# Substitutions in an antibody Fv against SciE

The target is the SciE protein of Salmonella enterica I: MKKTDTLPATLSALLQEYSIAEGIQMAEQQVRENPAKALCRHSLFQLLCVAGDWSRALHQLQLCARMEANYTQEARLYRELVRCEMFRHTVFSG

The starting Fv, with each chain numbered sequentially: VH: QVQLVQSGAEVKKPGSSVKVSCKASGDSIDNLDISWVRQAPGQGLEWMGGITPVLDKANYAPKFQDTVTITADKSTNTVYMEMRSLRSEDTAVYYCASFSPTEDDGELYLPWGQGTLVTVSS VL: QSALTQPASVSGSPGQSITISCTGTSSDIGDGDIISWYQQHPGKAPKLMIFDLKPFLSGVSNRFSGSKSGNTASLTISGLQVEDEADYYCSSESDDKPTTVFGGGTKLTVL

Here is the predicted structure of the unmutated complex.
Amino acid sequence: MKKTDTLPATLSALLQEYSIAEGIQMAEQQVRENPAKALCRHSLFQLLCVAGDWSRALHQLQLCARMEANYTQEARLYRELVRCEMFRHTVFSG
Amino acid sequence: QVQLVQSGAEVKKPGSSVKVSCKASGDSIDNLDISWVRQAPGQGLEWMGGITPVLDKANYAPKFQDTVTITADKSTNTVYMEMRSLRSEDTAVYYCASFSPTEDDGELYLPWGQGTLVTVSS
Amino acid sequence: QSALTQPASVSGSPGQSITISCTGTSSDIGDGDIISWYQQHPGKAPKLMIFDLKPFLSGVSNRFSGSKSGNTASLTISGLQVEDEADYYCSSESDDKPTTVFGGGTKLTVL
């Protein structure tokens, strides 16, 4: 299966061998090859969260929720967390 | 950076149809949700419908369900809106827009096309 | 026919604060819905001014702020300036499907 040839099965395993930037590039390639596969986009979402790229992470998770309803609850929770984080940064950064 | 570029203005007769294109650059349309919004002269913004191209799934406002078709062509990274049975009341600027937030240089935005004027007159 | 209700017009003097309301049902303006505000000058495309998940947008004056209470969203413009004279639209995007509704628009006049 192409995804097992391109990405390690877990985020922990991936980060043992690759930088976050390299992991994101690999996950982006898997999404390009399998654009309608929610699992590929969810893996990219997780890596974007690790990198602190909240807006792109939200975007990928929203697409997951539109693809498969079982992601709807996670997307709602994440949006609330991102809103709290963006507000916190705005207040304390100036 | 995601950009949406629309086809040029059109002049149409009542009863005809129009097909407006919206070409995306900076990302694949498989990563976007594209909506169509129109604005008649002196009037407000009206959501017509949208498409999730990766799923080939379009949704329409009830007013437009019978006269509008929204499609996507991944090979040209382009979304189309076709409106049939045009009437003079359909004279408007037609915008495509992505309501999926994108980020450019740390700032979040929603990309909009430049608009396409469609004039329906005898 | 808009699903979101805005006043047709609002006016204020330079330096004052004004508020534009946007009211819907609980399904239109609920806890999970994303509320946006757009400014539109004549002959121009709408410009995003407020996005619910990011209280401040780069390139938008901090005089513009958004809030939501119950089923009503509000845009507040403080320190009103002549160039703020424009049409303002609220929109609500559902958090689980690709649908959007707009308010009918509010013409802001700066006297």

Every structure and binding outcome here comes from computation, and none has been measured.

## Round 1: heavy-chain Ser31 and Gln108

Serine in place of heavy-chain Asn31, with glutamine in place of heavy-chain Leu108, gives a poorer predicted binder. In the starting design, our first template, Asn31 in CDR-H1 hydrogen-bonds to the target's Arg41 and, through a backbone bond, His59. Leu108 only grazes target Ser55. Serine may be too short to reach Arg41, but the variant has no reliable pose to check.

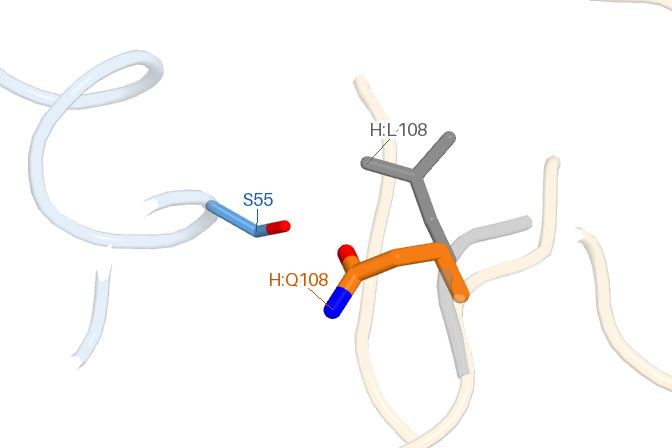
Glutamine in place of heavy-chain Leu108, overlaid on the template's pose near Ser55, with the old side chain gray, the new orange and the target blue. These views use one predicted model apiece and draw its polar contacts as dashes; only those that persist from model to model count as bonds in the text.

## Round 2: heavy-chain Ile54 and light-chain Ser56

With isoleucine in place of heavy-chain Val54 and serine in place of light-chain Phe56, the Fv is a far poorer predicted binder. Val54 in CDR-H2 nestles against the target's Pro35, Ala36 and Met67, while Phe56 has no consistent contact. That small hydrophobic patch may demand a close fit, though the variant's placement is too uncertain to tell.

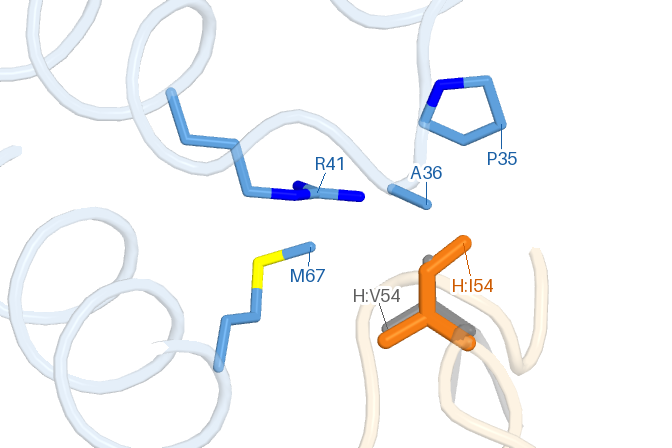
Isoleucine in place of heavy-chain Val54, with target Pro35, Ala36, Arg41 and Met67.

## Round 3: light-chain Asn31 and Gln53

Asparagine in place of light-chain Asp31 and glutamine in place of light-chain Leu53 leave predicted binding about the same. Both are peripheral here: Asn31 gains a glancing contact with target Arg76, and Gln53 loses one with target Arg83. The template stays.

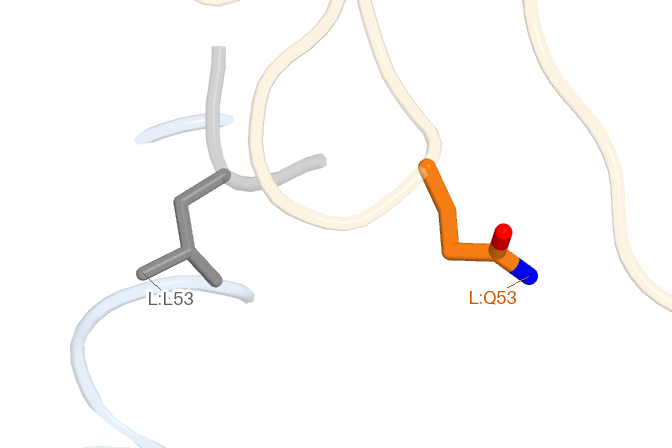
Glutamine in place of light-chain Leu53, with the template overlaid on the new pose and no target residue close enough to draw.

## Round 4: heavy-chain Tyr100 and light-chain Tyr32

Tyrosine in place of both heavy-chain Ser100 and light-chain Gly32 makes a better predicted binder. The small originals only brushed the target. Tyr100 in CDR-H3 now lies against target His59 and Gln62 and hydrogen-bonds to Arg66. Tyr32 in CDR-L1 rests on target Arg76 and makes a backbone hydrogen bond with Arg79. Both rings plausibly fill unused space, and both enter the template.

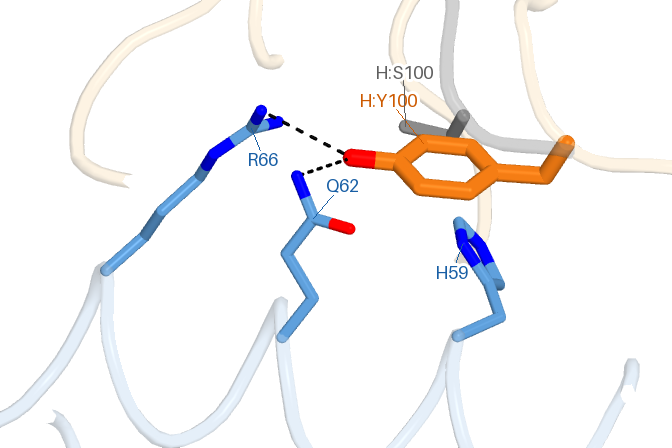
Tyrosine in place of heavy-chain Ser100, with target His59, Gln62 and Arg66.

## Round 5: light-chain Asp32 and Tyr97

Next come aspartate in place of light-chain Tyr32 and tyrosine in place of light-chain Lys97, and the result is a poorer predicted binder. Asp32 gains a salt bridge to target Arg76, but the backbone bond to Arg79 disappears and the pose shifts. Position 97 skims target Arg66 either way. An aromatic face may suit Arg76 better than another charge.

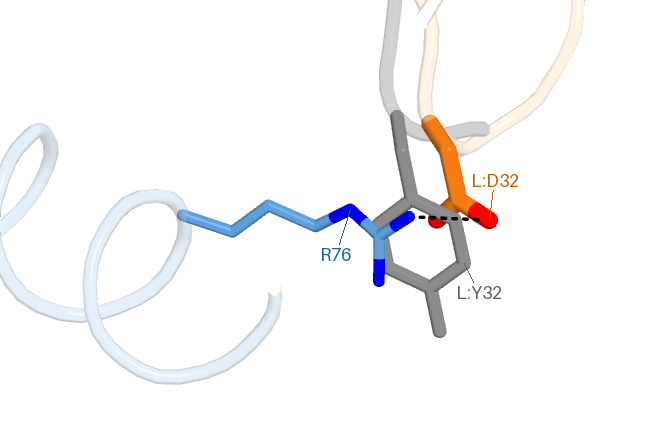
Aspartate in place of light-chain Tyr32 beside target Arg76, with the template overlaid on the new pose.

## Round 6: light-chain Gly33 and Asn95

Glycine in place of light-chain Asp33, paired with asparagine in place of light-chain Asp95, yields a poorer predicted binder. Asp33 had no stable contact, but Asp95 in CDR-L3 formed salt bridges with target Arg76 and Arg79. Neutral asparagine keeps neither, which is the likelier cost.

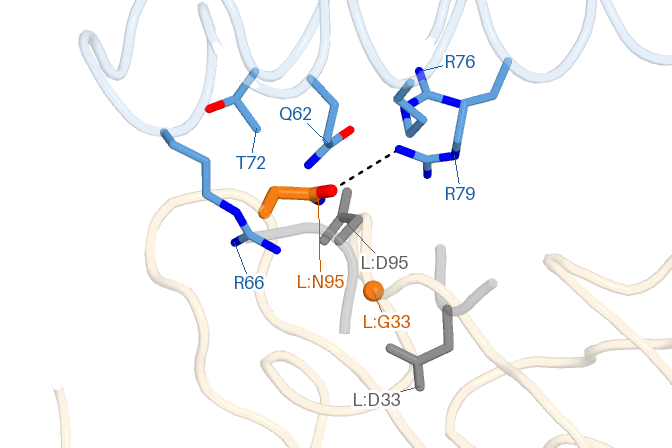
Asparagine in place of light-chain Asp95 and glycine in place of light-chain Asp33, with target Gln62, Arg66, Thr72, Arg76 and Arg79.

## Round 7: heavy-chain Gln54 and light-chain Trp96

The variant with glutamine in place of heavy-chain Val54 and tryptophan in place of light-chain Asp96 is a far poorer predicted binder, with no dependable pose. Asp96 had only grazed target Arg66. Glutamine, like isoleucine, is larger than valine, again suggesting limited room at the target's hydrophobic patch, although the bulky tryptophan could also be responsible.

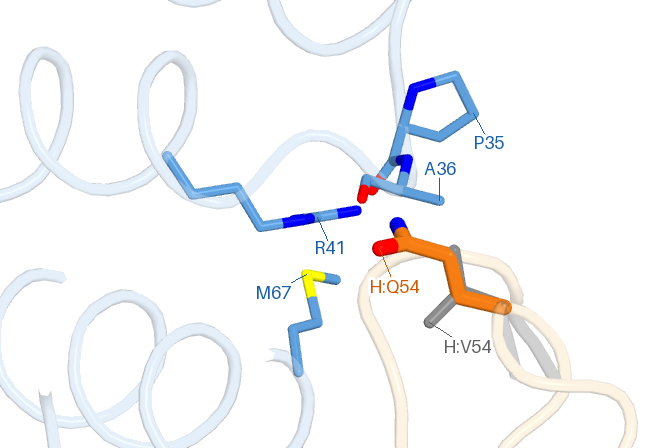
Glutamine in place of heavy-chain Val54, overlaid on the template's pose with target Pro35, Ala36, Arg41 and Met67.

## Round 8: heavy-chain Glu30 and Phe32

Predicted binding is essentially unchanged by glutamate in place of heavy-chain Asp30 and phenylalanine in place of heavy-chain Leu32. Glu30 retains the contact with target Pro35 and the backbone hydrogen bond with Arg41. Phe32, like leucine, just reaches target His59. Neither is kept.

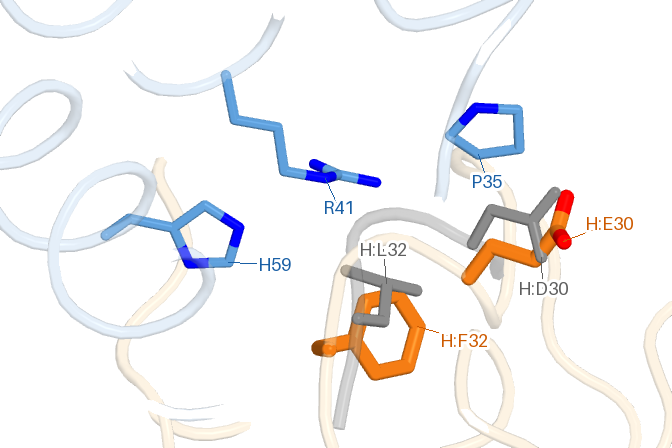
Glutamate in place of heavy-chain Asp30 and phenylalanine in place of heavy-chain Leu32, with target Pro35, Arg41 and His59.

## Round 9: heavy-chain Ile55 and light-chain Gln93

Isoleucine in place of heavy-chain Leu55 and glutamine in place of light-chain Glu93 produce a better predicted binder. The contacts don't explain this: Ile55 touches target Arg66 and Met67 more lightly than leucine did, and Gln93 gives up a salt bridge to Arg66. Both substitutions join the template.

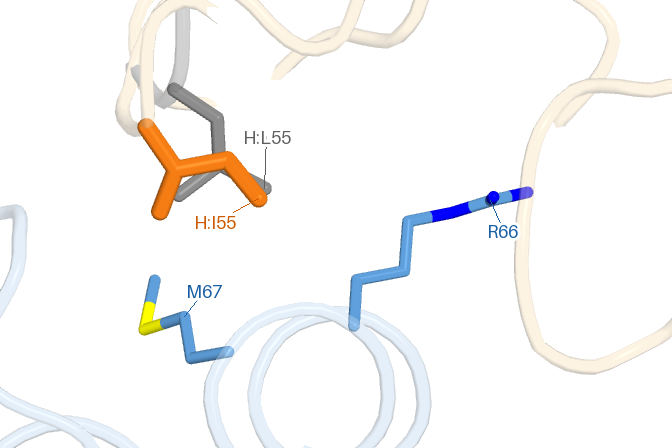
Isoleucine in place of heavy-chain Leu55, with target Arg66 and Met67.

## Round 10: heavy-chain Glu33 and Thr100

With glutamate in place of heavy-chain Asp33 and threonine in place of heavy-chain Tyr100, the Fv is a better predicted binder. The longer Glu33 keeps the salt bridge to target Arg66 and also reaches Leu63. Thr100 gives up tyrosine's contacts with target Gln62 and Arg66, but sits against His59 and hydrogen-bonds to it.

The pose shifts, and light-chain Asp31 and Asp33 gain backbone hydrogen bonds with target Arg83, while light-chain Tyr32 loses its bond with Arg79. The gain may reflect this overall reseating. The pair is carried forward.

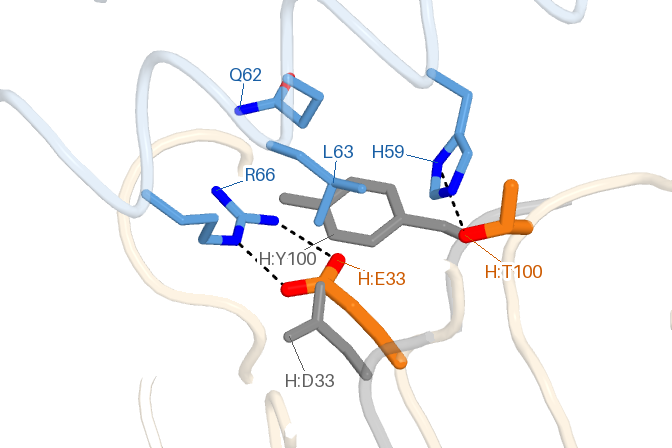
Threonine in place of heavy-chain Tyr100 and glutamate in place of heavy-chain Asp33, with target His59, Gln62, Leu63 and Arg66.

## Round 11: light-chain Thr52 and Gln98

Putting threonine in place of light-chain Asp52 and glutamine in place of light-chain Pro98 makes a poorer predicted binder. Asp52 in CDR-L2 formed salt bridges with target Arg79 and Arg83. Threonine loses both, and CDR-L1's backbone bonds with Arg83 also go. Gln98 still leans on target Arg66, so the missing charge is the main suspect.

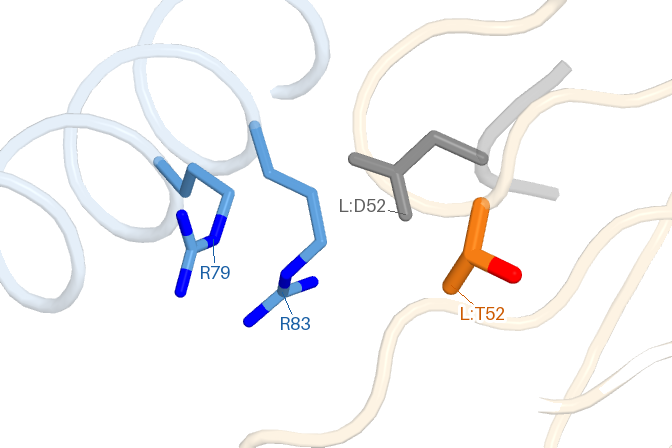
Threonine in place of light-chain Asp52, with target Arg79 and Arg83.

## Round 12: light-chain Thr34 and Val52

Threonine in place of light-chain Ile34, alongside valine in place of light-chain Asp52, also gives a poorer predicted binder. Thr34 loosens isoleucine's contact with target Arg79. Val52 lies against target Arg83 but cannot pair with its charge, and CDR-L1's bonds there vanish again. These arginines appear to favor an acidic partner.

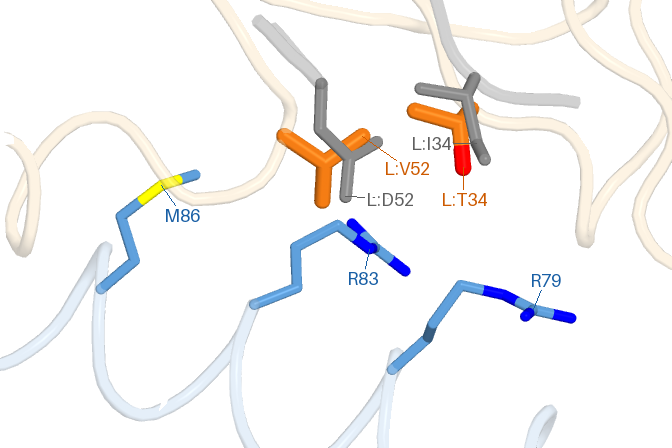
Valine in place of light-chain Asp52 and threonine in place of light-chain Ile34, with target Arg79, Arg83 and Met86.

## Round 13: heavy-chain Ile30 and Tyr52

Isoleucine in place of heavy-chain Asp30 and tyrosine in place of heavy-chain Thr52 result in a far poorer predicted binder. Ile30 preserves the contacts with target Pro35 and Arg41. Tyr52 presses against target Leu63 and Arg66, which threonine only brushed, and hydrogen-bonds to Arg66. However, heavy-chain Glu33 loses Leu63 and heavy-chain Ile55 loses Arg66, so the ring may be displacing its neighbors. Light-chain Lys68 also comes near the like-charged target Arg83.

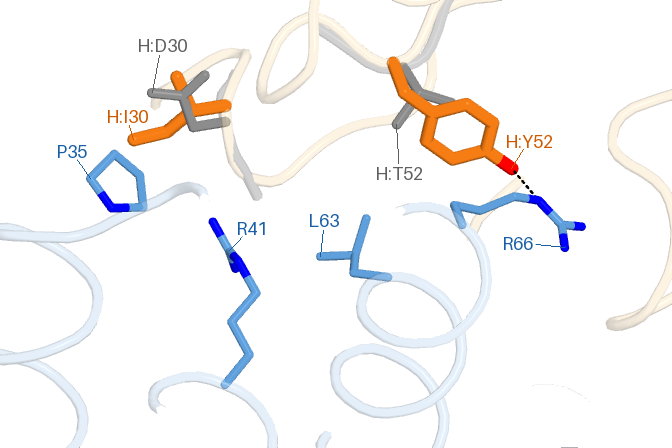
Isoleucine in place of heavy-chain Asp30 and tyrosine in place of heavy-chain Thr52, with target Pro35, Arg41, Leu63 and Arg66.

## Round 14: light-chain Asn95 and Ser98

An Fv with asparagine in place of light-chain Asp95 and serine in place of light-chain Pro98 is a poorer predicted binder. Both new residues hydrogen-bond to target Arg66, but the salt bridge to Arg76 and proline's packing are lost, and the pose moves. As in round 6, a neutral amide seems a weak stand-in for aspartate.

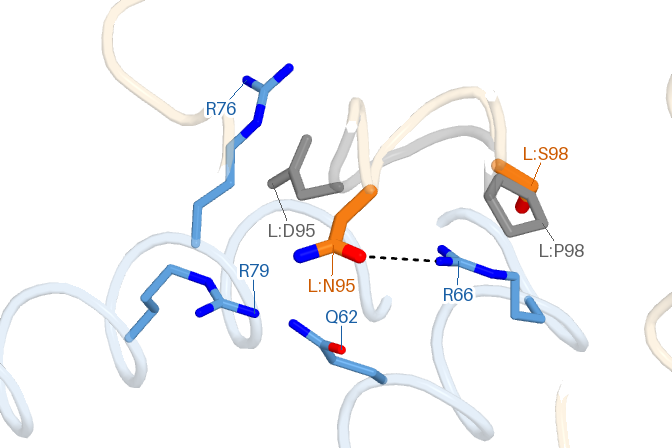
Asparagine in place of light-chain Asp95 and serine in place of light-chain Pro98, with target Gln62, Arg66, Arg76 and Arg79.

## Round 15: heavy-chain Tyr55 and light-chain Tyr56

Tyrosine in place of both heavy-chain Ile55 and light-chain Phe56 makes a far poorer predicted binder. Tyr55 keeps target Met67 but loses Arg66, while Tyr56 newly reaches target Met86. The pose shifts and CDR-L1 lets go of target Arg83. A ring may be too bulky where leucine and isoleucine both fit.

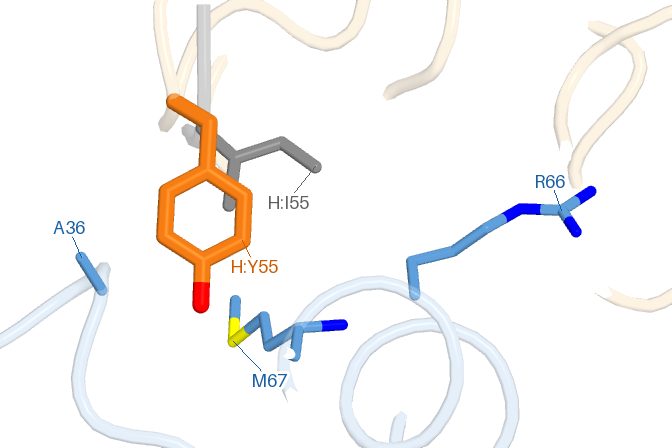
Tyrosine in place of heavy-chain Ile55, with target Ala36, Arg66 and Met67.

## Round 16: heavy-chain Ser52 and light-chain Glu95

Serine in place of heavy-chain Thr52 and glutamate in place of light-chain Asp95 add up to a poorer predicted binder. Ser52 loses a faint contact with target Leu63. Glu95 forms salt bridges with target Arg76 and Arg79, but lacks the backbone hydrogen bonds that Asp95 made with Gln62 and Arg66. Length may matter here as well as charge.

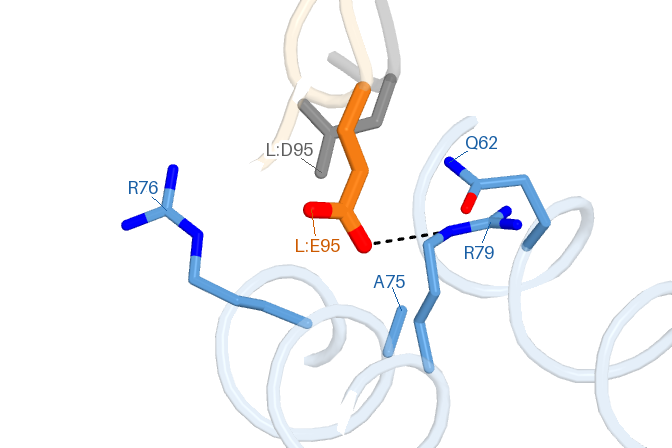
Glutamate in place of light-chain Asp95, with target Gln62, Ala75, Arg76 and Arg79.

## Round 17: heavy-chain Asp31 and light-chain Gly32

With aspartate in place of heavy-chain Asn31 and glycine in place of light-chain Tyr32, the design is a poorer predicted binder. Asp31 turns the hydrogen bond with target Arg41 into a salt bridge and keeps the bond with His59. Gly32 gives up the packing against target Arg76, as does nearby light-chain Asp95, so losing the ring is the more plausible cause.

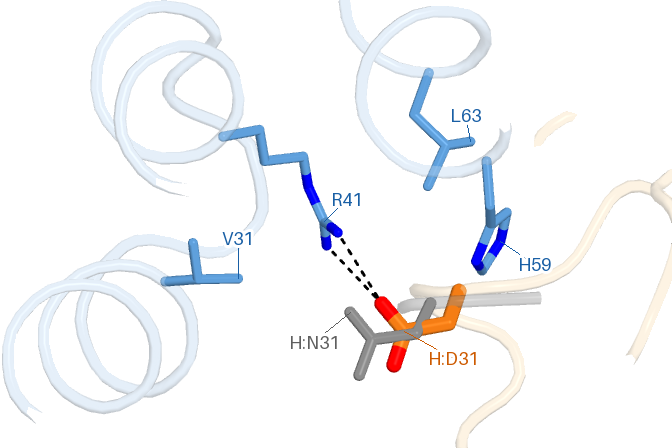
Aspartate in place of heavy-chain Asn31, with target Val31, Arg41, His59 and Leu63.

## The resulting design

The round 10 template is the best overall, a far better predicted binder than the start, with a confidently modelled interface. It carries heavy-chain Glu33, Ile55 and Thr100, and light-chain Tyr32 and Gln93.

Its sequence: VH: QVQLVQSGAEVKKPGSSVKVSCKASGDSIDNLEISWVRQAPGQGLEWMGGITPVIDKANYAPKFQDTVTITADKSTNTVYMEMRSLRSEDTAVYYCASFTPTEDDGELYLPWGQGTLVTVSS VL: QSALTQPASVSGSPGQSITISCTGTSSDIGDYDIISWYQQHPGKAPKLMIFDLKPFLSGVSNRFSGSKSGNTASLTISGLQVEDEADYYCSSQSDDKPTTVFGGGTKLTVL

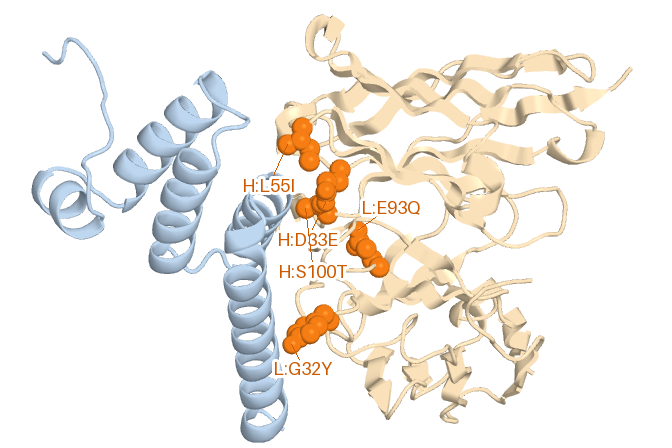
The whole final complex, with the target pale blue, the Fv pale orange and the side chains that differ from the start as orange spheres.

## What SciE wants from a binder

Substitutions came in pairs, so each preference is an inference. On this arginine-rich surface, the predictions favor well-placed acids: heavy-chain Glu33 for target Arg66, light-chain Asp52 for Arg79 and Arg83, and light-chain Asp95 for Arg76.

They also favor close packing. Light-chain Tyr32 and Ile34 cover target Arg76 and Arg79, while the compact aliphatic heavy-chain Val54 and Ile55 serve the patch around target Pro35, Ala36 and Met67. Small polar side chains, heavy-chain Asn31 and Thr100, suit target Arg41 and His59.

The predictions argue against neutralizing light-chain Asp52 or Asp95, removing the ring of light-chain Tyr32, or adding bulk at heavy-chain positions 52, 54 and 55. An extra salt bridge is no guarantee of better predicted binding when existing packing or backbone bonds are lost along the way.